Q: The target is adenosylcobinamide kinase from Eubacteriales: MFILVTGGAASGKSQHAERLLCERAREGSRLYLATMQPFGAEAQARMLRHHALRAGKGFQTVERYTDLTHIELPEKMYDGILLECMSTLLANEIFSPDGAGEEAVSAILQAVDSLYPRCCQTLVVVTNEIFSDGIEYPAQTMQYMKQLAQLNAVLAQKADIVVHSVCGILLPLKGADLL

The starting minibinder is: RRRRSSSDADLNEFRRRLLNAYFYLEDEGDEGDEELRERFRELFRQASTIDDPEEWLDAAEEALEEFFENR

Predicted starting complex, target first:
Amino acid sequence: MFILVTGGAASGKSQHAERLLCERAREGSRLYLATMQPFGAEAQARMLRHHALRAGKGFQTVERYTDLTHIELPEKMYDGILLECMSTLLANEIFSPDGAGEEAVSAILQAVDSLYPRCCQTLVVVTNEIFSDGIEYPAQTMQYMKQLAQLNAVLAQKADIVVHSVCGILLPLKGADLL
Amino acid sequence: RRRRSSSDADLNEFRRRLLNAYFYLEDEGDEGDEELRERFRELFRQASTIDDPEEWLDAAEEALEEFFENR
């Protein structure tokens, strides 16, 4: 099962994505793929606290900021993988010197294909709808936003279930009968 | 004006760091963080990255420092 969870700030998307993963993985193995890179010691300490809380819920955690195609996982197969999030993964792939640059969208899609269904029974992917405020942004920001929209469109086509989280409510956009 | 070869790399590094911090605030932040979220949004809106990259870099660094000090 491939589930795409979308939403904006304070939408509840992370809590819903974790719940959907836990419901699908049941008593099985759970992996959290963290793509958000912490910068500085305080951010690292906060990330460690979050990983410890998830470990209490049965998650293993792997931090990977670029190149998920060549990721080394602790187990060969998981009942569930929660990937959070595509917005930071895309930012890292585009703007990191070690990232895929112009090939960022294709590299991320290849990575998703390498993870599901080969490495997990269920994949839950968190992504964002960023800057939907109608304001015109500079070219570099507009390019990022365009690439995120392209990535999200292809992910939505690949997913069995697409849900939008708004005000703590899940709105199924695709695959509602599979929830 | 442009710094040497590292100027474009500096801009990209701060863009990456700002995006990572912004999405952290979207997922883990609260109402007390709204002013900082708006500062990040304003930095994304600024068209000054080519015309005045040093001023933009200073503002981006300051926003990131505030993010980390209050976290």
């Amino acid at each position: 099962m491939f589930i795409l969870v979308t939403g904006g700030a304070a939408s509840g998307k992370s809590q819903h994505a974790e719940r959907l993963l836990c419901e699908r993985a049941r008593e099985g193995s759970r992996l959290y793929l963290a793509t958000m890179q912490p910068f500085g010691a305080e951010a690292q300490a906060r990330m460690l606290r979050h990983h410890a809380l998830r470990a209490g819920k049965g998650f293993q955690t792997v931090e990977r900021y670029t190149d998920l195609t060549h990721i080394e996982l602790p187990e060969k197969m998981y009942d569930g993988i929660l990937l959070e999030c595509m917005s930071t993964l895309l930012a890292n792939e585009i703007f990191s010197p070690d990232g895929a640059g112009e090939e960022a969208v294709s590299a991320i899609l290849q990575a998703v294909d390498s993870l599901y269904p080969r490495c997990c029974q269920t994949l839950v992917v968190v992504t964002n709808e960023i800057f939907s405020d109608g304001i015109e942004y500079p070219a570099q920001t507009m390019q990022y936003m365009k690439q995120l929209a392209q990535l999200n469109a292809v992910l939505a086509q690949k997913a069995d279930i697409v849900v939008h989280s708004v005000c703590g409510i899940l709105l199924p956009l695709k695959g509602a009968d599979l929830l | 004006r442009r710094r040497r070869s590292s100027s474009d790399a500096d801009l990209n590094e701060f863009r990456r760091r700002l995006l990572n911090a912004y999405f952290y605030l979207e997922d883990e932040g609260d109402e007390g963080d709204e002013e900082l979220r708006e500062r990040f949004r304003e930095l994304f809106r600024q068209a000054s990255t080519i015309d005045d990259p040093e001023e933009w870099l200073d503002a981006a660094e300051e926003a990131l420092e505030e993010f980390f000090e209050n976290r």

Where do they meet?

A: Binder helix 1 runs from the target's hydrophobic Phe39, Phe95 and Tyr144 to a polar pocket around its Lys13 and Glu84. Helix 2 meets target Phe131 through Thr141, and helix 3 reaches target Phe39 and Ala43. All structures and binding outcomes here are computed, not measured.

Q: Does editing binder Arg15 to Gln and Tyr22 to Gln weaken binding?

A: Yes, predicted binding falls sharply. These helix 1 residues originally rest on the target, Arg15 on Phe95 and Gln140, Tyr22 on Phe131. Glutamines may cover those rings poorly, but the variant has no reliable pose to inspect.

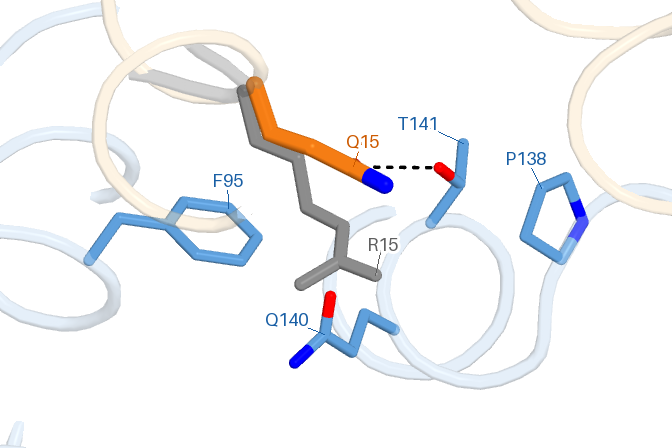
Arg15 to Gln near target Phe95 and Gln140, with the old side chain gray, the new one orange and target residues blue. Here and below, any dashes link polar atoms that lie close in one sampled model; some don't hold up in repeat predictions, and the text doesn't count them.

Q: Is the variant with Arg17 to Gln and Tyr22 to Val going to bind worse?

A: Yes, it is predicted to be worse, and its placement is uncertain. Both edits shorten side chains that lie against target rings, Phe39 and Phe131 respectively, so either could cost packing.

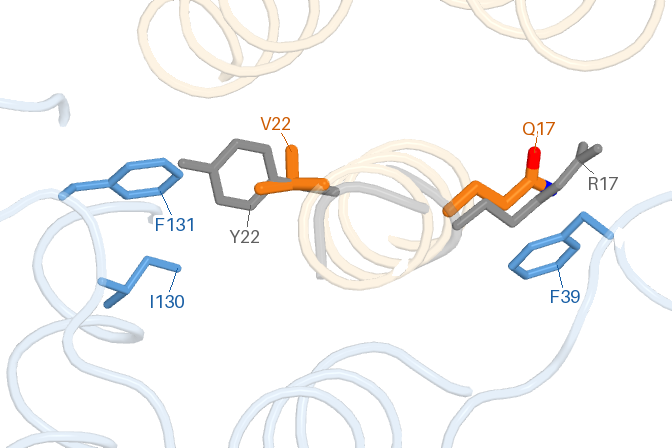
Arg17 to Gln and Tyr22 to Val near target Phe39 and Phe131.

Q: Do Leu19 to Gln and Tyr22 to Ile improve on the best design so far?

A: No, modelled binding declines steeply, with no dependable pose. Binder Leu19 sits among target Ala91, Phe95 and Tyr144, a greasy patch that probably disfavors a polar amide. Losing Tyr22 may also contribute.

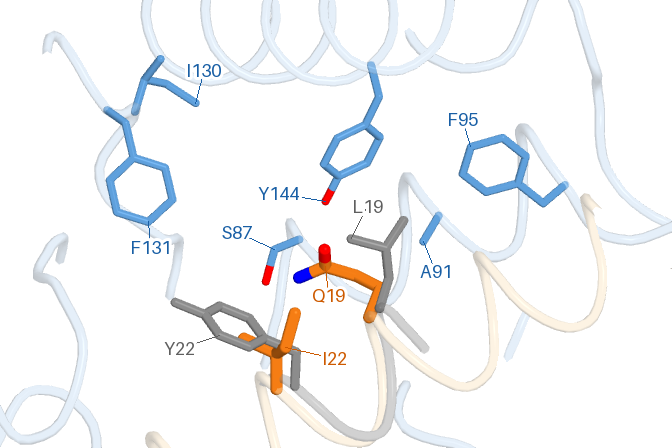
Leu19 to Gln and Tyr22 to Ile near target Ala91, Phe95, Phe131 and Tyr144.

Q: Any binding penalty from Leu19 to Gln with Gln46 to Ser?

A: Yes, a large predicted penalty, and again the pose is unresolved. Binder Gln46 only grazes target Pro138, so suspicion falls on the lost leucine, though that edit is not isolated.

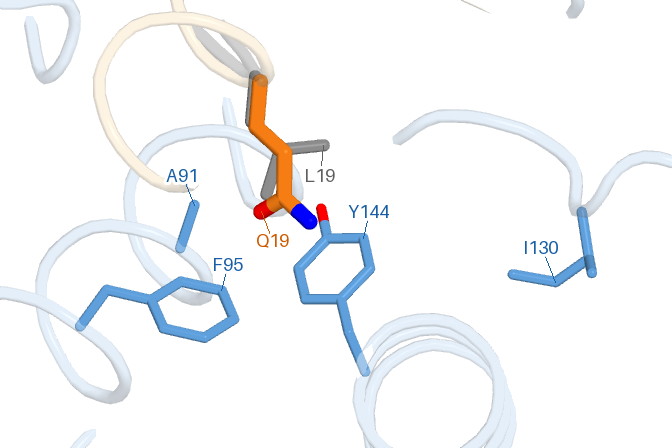
Leu19 to Gln near target Ala91, Phe95 and Tyr144.

Q: Suppose I claim Ser48 to Glu with Phe68 to Asp makes a better binder. Do you agree?

A: I agree, it is predicted to bind better. On helix 2, Ser48 has no lasting contact, whereas Glu48 reaches target Pro138 and hydrogen-bonds to the backbone of Ala139 and Gln140. A carboxylate suits the exposed amides at such a helix start. On helix 3, Asp68 trades packing on target Phe39 and Ala43 for a salt bridge with Arg46, despite lying against like-charged Glu42. Either edit could help, and both carry forward.

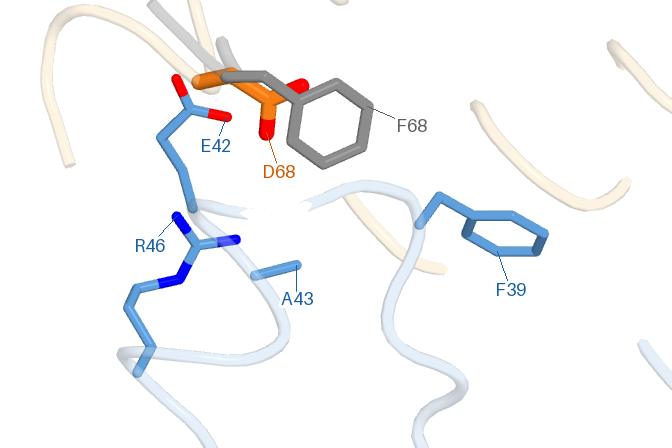
Phe68 to Asp near target Phe39, Glu42, Ala43 and Arg46.

Q: Are Tyr24 to Phe and Asp27 to Asn expected to enhance or reduce affinity?

A: They are expected to do neither, and are not kept. On helix 1, Phe24 retains target Met36 and Arg46 and adds Met47. Asn27 replaces a salt bridge to target Lys13 with a hydrogen bond and removes a negative charge near Glu84. Binder Asp68 also loses its salt bridge, so gains and losses may cancel.

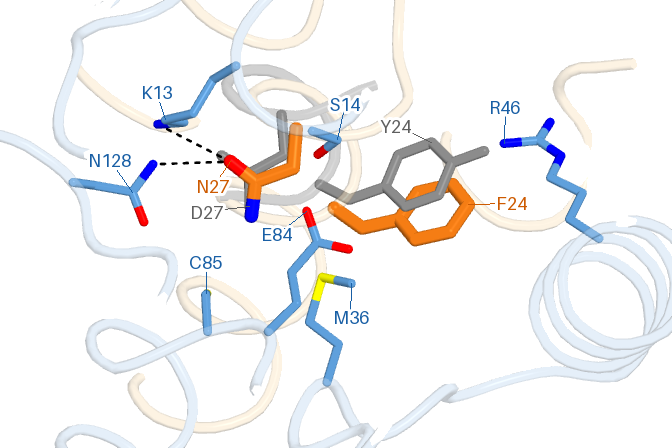
Tyr24 to Phe and Asp27 to Asn near target Lys13, Met36, Arg46 and Glu84.

Q: Do Arg15 to Ile and Arg41 to Lys weaken binding?

A: Yes, severely in the prediction, leaving no trustworthy pose. Binder Arg41 only brushes target Tyr137, so disturbed packing of position 15 against target Phe95 and Gln140 seems the likelier cause.

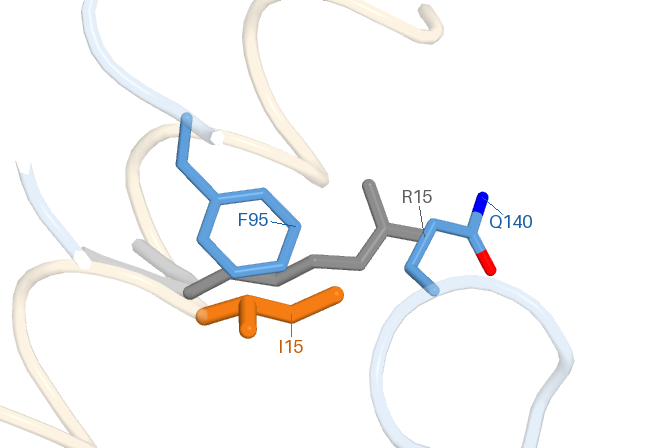
Arg15 to Ile near target Phe95 and Gln140.

Q: Will the variant with Phe44 to Ile and Glu48 to Lys bind worse?

A: Yes, far worse, as modelled. On helix 2, Ile44 keeps target Phe131 but loses Tyr137. Lys48 gives up the hydrogen bonds to target Ala139 and Gln140, as its charged amine cannot accept them. Either loss may matter.

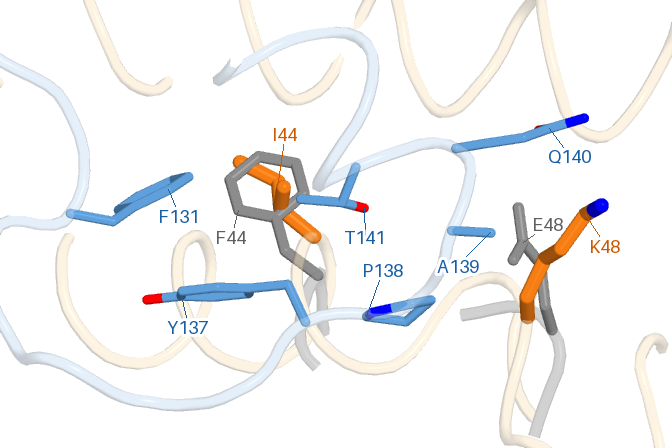
Phe44 to Ile and Glu48 to Lys near target Phe131, Tyr137, Ala139 and Gln140.

Q: Do Glu31 to Asp and Glu48 to Ala improve on the best design so far?

A: No, predicted binding declines. Ala48 still touches target Pro138 but cannot hydrogen-bond to the adjacent backbone. Position 31 loses only a glancing contact with target Ala10, which suggests Glu48 is the greater loss.

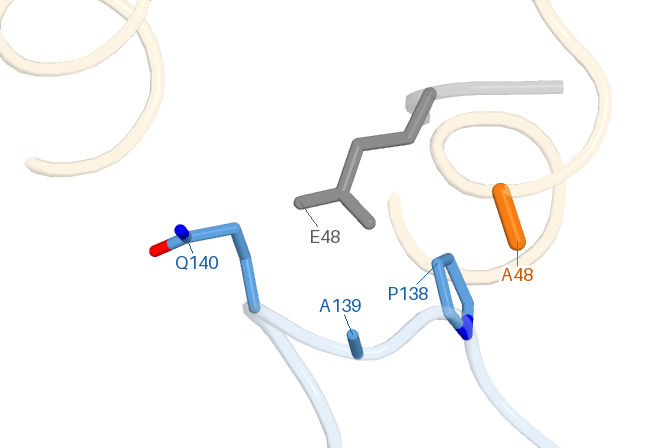
Glu48 to Ala near target Pro138, Ala139 and Gln140.

Q: Any penalty from Asp27 to Asn with Leu57 to Lys?

A: None; it is a predicted bonus, and both edits are kept. Asn27 hydrogen-bonds to target Lys13 and Asn128, and through its backbone to Ser14, plausibly easing repulsion from Glu84. Position 57, on helix 3, has no stable target contact before or after. Since Asn27 brings no net gain alongside Phe24, the credit remains uncertain.

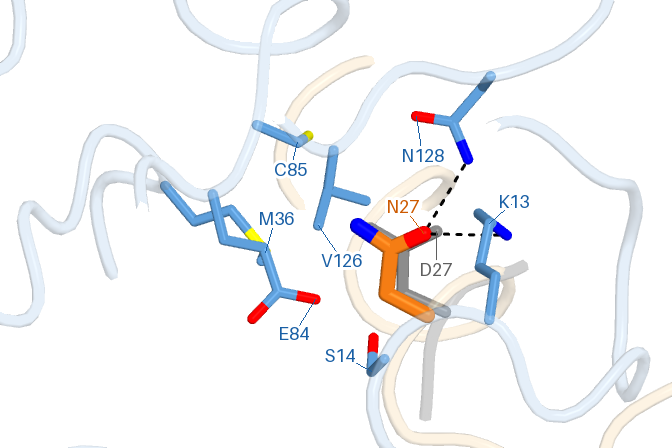
Asp27 to Asn near target Lys13, Ser14, Glu84 and Asn128.

Q: Gly29 to Ile with Phe44 to Trp makes a better binder: agree or disagree?

A: Disagree; computed binding is about equal, so neither is kept. Loop residue 29 loses a faint touch on target Ala10, and Trp44 no longer holds target Phe131 or Tyr137. New hydrogen bonds, binder Arg16 to target Asn92 and binder Glu28 to target His50, may compensate.

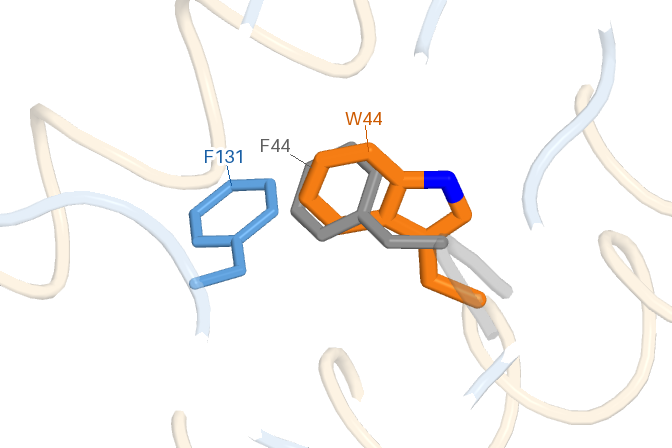
Phe44 to Trp near target Phe131, with the old binder laid onto the new pose.

Q: Should Arg45 to Tyr with Asp68 to Val enhance or reduce affinity?

A: They are expected to reduce it. Tyr45 still lies against target Ile135 and Tyr137, but loses the salt bridge to Asp133 and the hydrogen bond to Tyr137. Val68 still touches target Glu42 but offers nearby Arg46 no charge. Poorer charge pairing may be responsible.

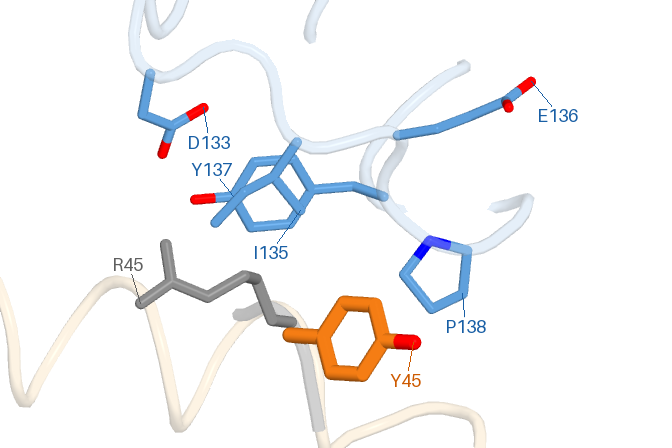
Arg45 to Tyr near target Asp133, Ile135 and Tyr137.

Q: Does Phe44 to Tyr alone weaken binding?

A: Yes, predicted binding is far weaker. The ring keeps target Phe131 and Tyr137 and adds Thr141, so the contacts do not explain the drop. Burying the hydroxyl without a partner is one possibility.

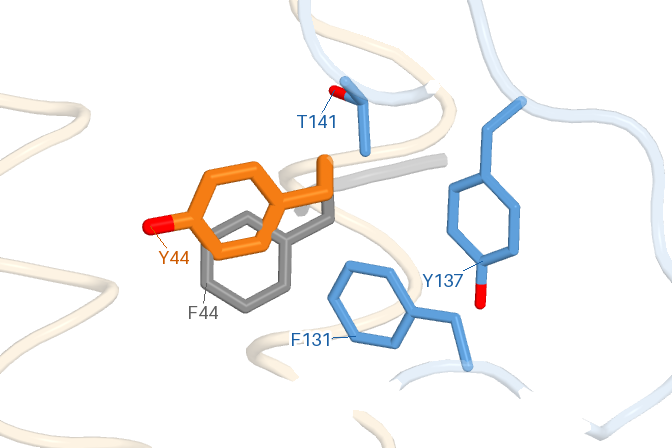
Phe44 to Tyr near target Phe131, Tyr137 and Thr141.

Q: Is the variant with Phe23 to Tyr and Arg45 to Leu going to bind worse?

A: No, about equally in the prediction, and it is not kept. On helix 1, Tyr23 retains target Ser87, Asn128 and Tyr144 but loses Thr88. Leu45 keeps only its packing on target Tyr137, suggesting the salt bridge to Asp133 is dispensable.

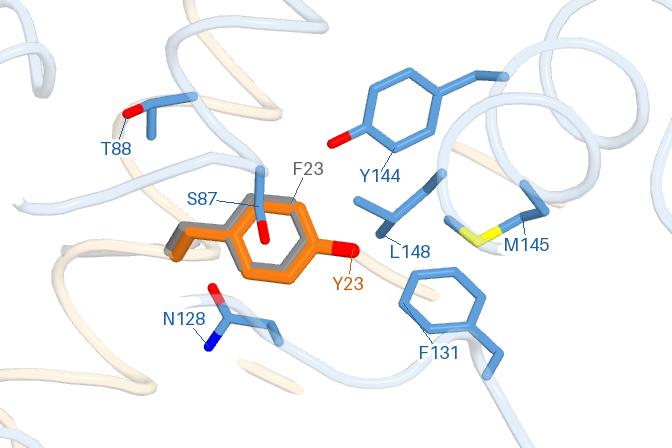
Phe23 to Tyr near target Ser87, Thr88, Asn128 and Tyr144.

Q: Does Glu31 to Tyr improve on the best design so far?

A: No, modelled binding is on a par, so Glu31 stays. Either side chain merely skims target Ala10, probably too lightly to matter.

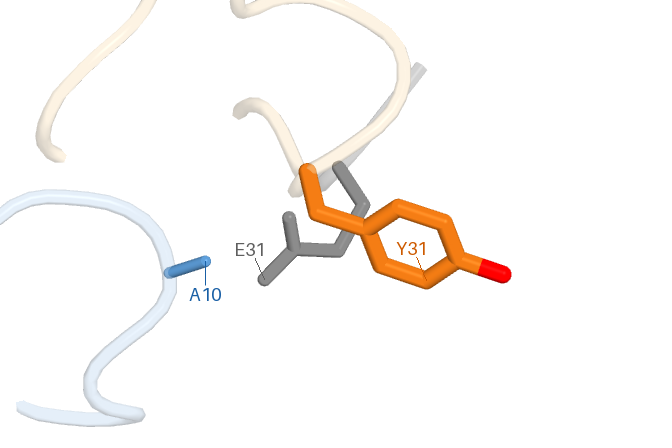
Glu31 to Tyr near target Ala10.

Q: Any binding penalty from Glu26 to Ala?

A: None; the prediction shows a bonus, and the edit is kept. On helix 1, Glu26 hydrogen-bonds to the backbone of target Ala9. Ala26 gives that up but keeps the packing, while its own backbone bonds to target Ala10 and Lys13. A small, neutral side chain may let the helix settle against this target loop.

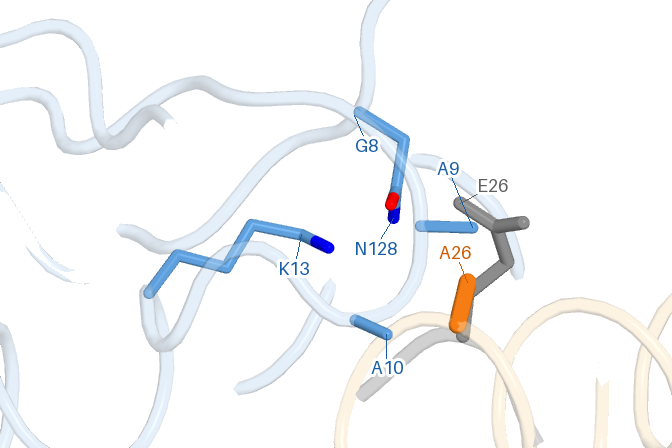
Glu26 to Ala near target Ala9, Ala10 and Lys13.

Q: Are Arg15 to Ile and Leu19 to Phe expected to enhance or reduce affinity?

A: They are expected to reduce it. Both keep their target neighbors around Phe95, so the local contacts offer no clear explanation. Elsewhere, binder Asp68 loses a salt bridge with target Arg46, which may contribute.

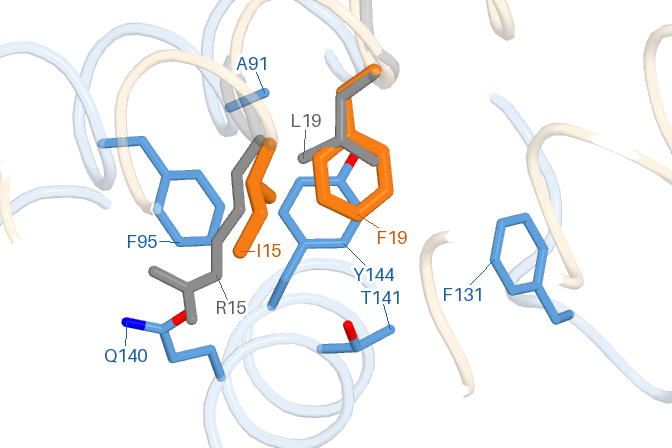
Arg15 to Ile and Leu19 to Phe near target Ala91, Phe95, Gln140 and Tyr144.

Q: Which design is best overall?

A: The one carrying Glu26 to Ala, Asp27 to Asn, Ser48 to Glu, Leu57 to Lys and Phe68 to Asp. It is predicted to bind far better than the start, with a confidently modelled interface: RRRRSSSDADLNEFRRRLLNAYFYLANEGDEGDEELRERFRELFRQAETIDDPEEWKDAAEEALEEFDENR

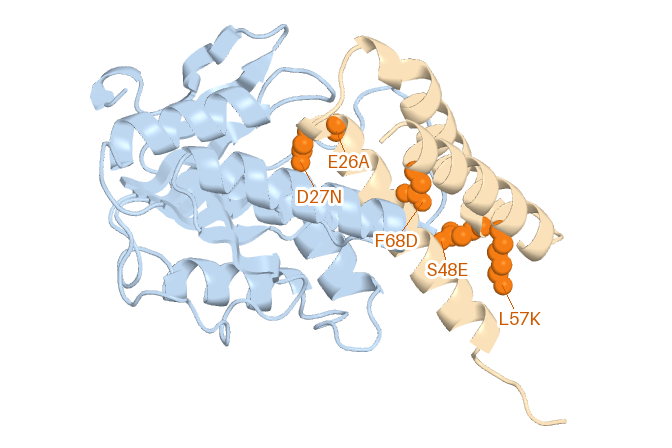
The final complex, with the target pale blue, the binder pale orange and side chains that differ from the start as orange spheres.

Q: What does this target want from a binder?

A: The predictions favor a helix 1 that covers the target's aromatic rings, with binder Arg15 and Leu19 on Phe95, Arg17 on Phe39, Tyr22 on Phe131 and an aromatic residue 23 on Tyr144. Binder Arg16 and Asn20, never edited, add hydrogen bonds. Near target Lys13, they favor a small residue 26 and, less certainly, a neutral amide at 27. They also favor binder Glu48 against the target backbone at Ala139 and Gln140, together with binder Asp68 near target Arg46.

They disfavor tyrosine at binder position 44 and, judging from paired edits, glutamine at 19 or replacing Arg15, Tyr22 or Glu48.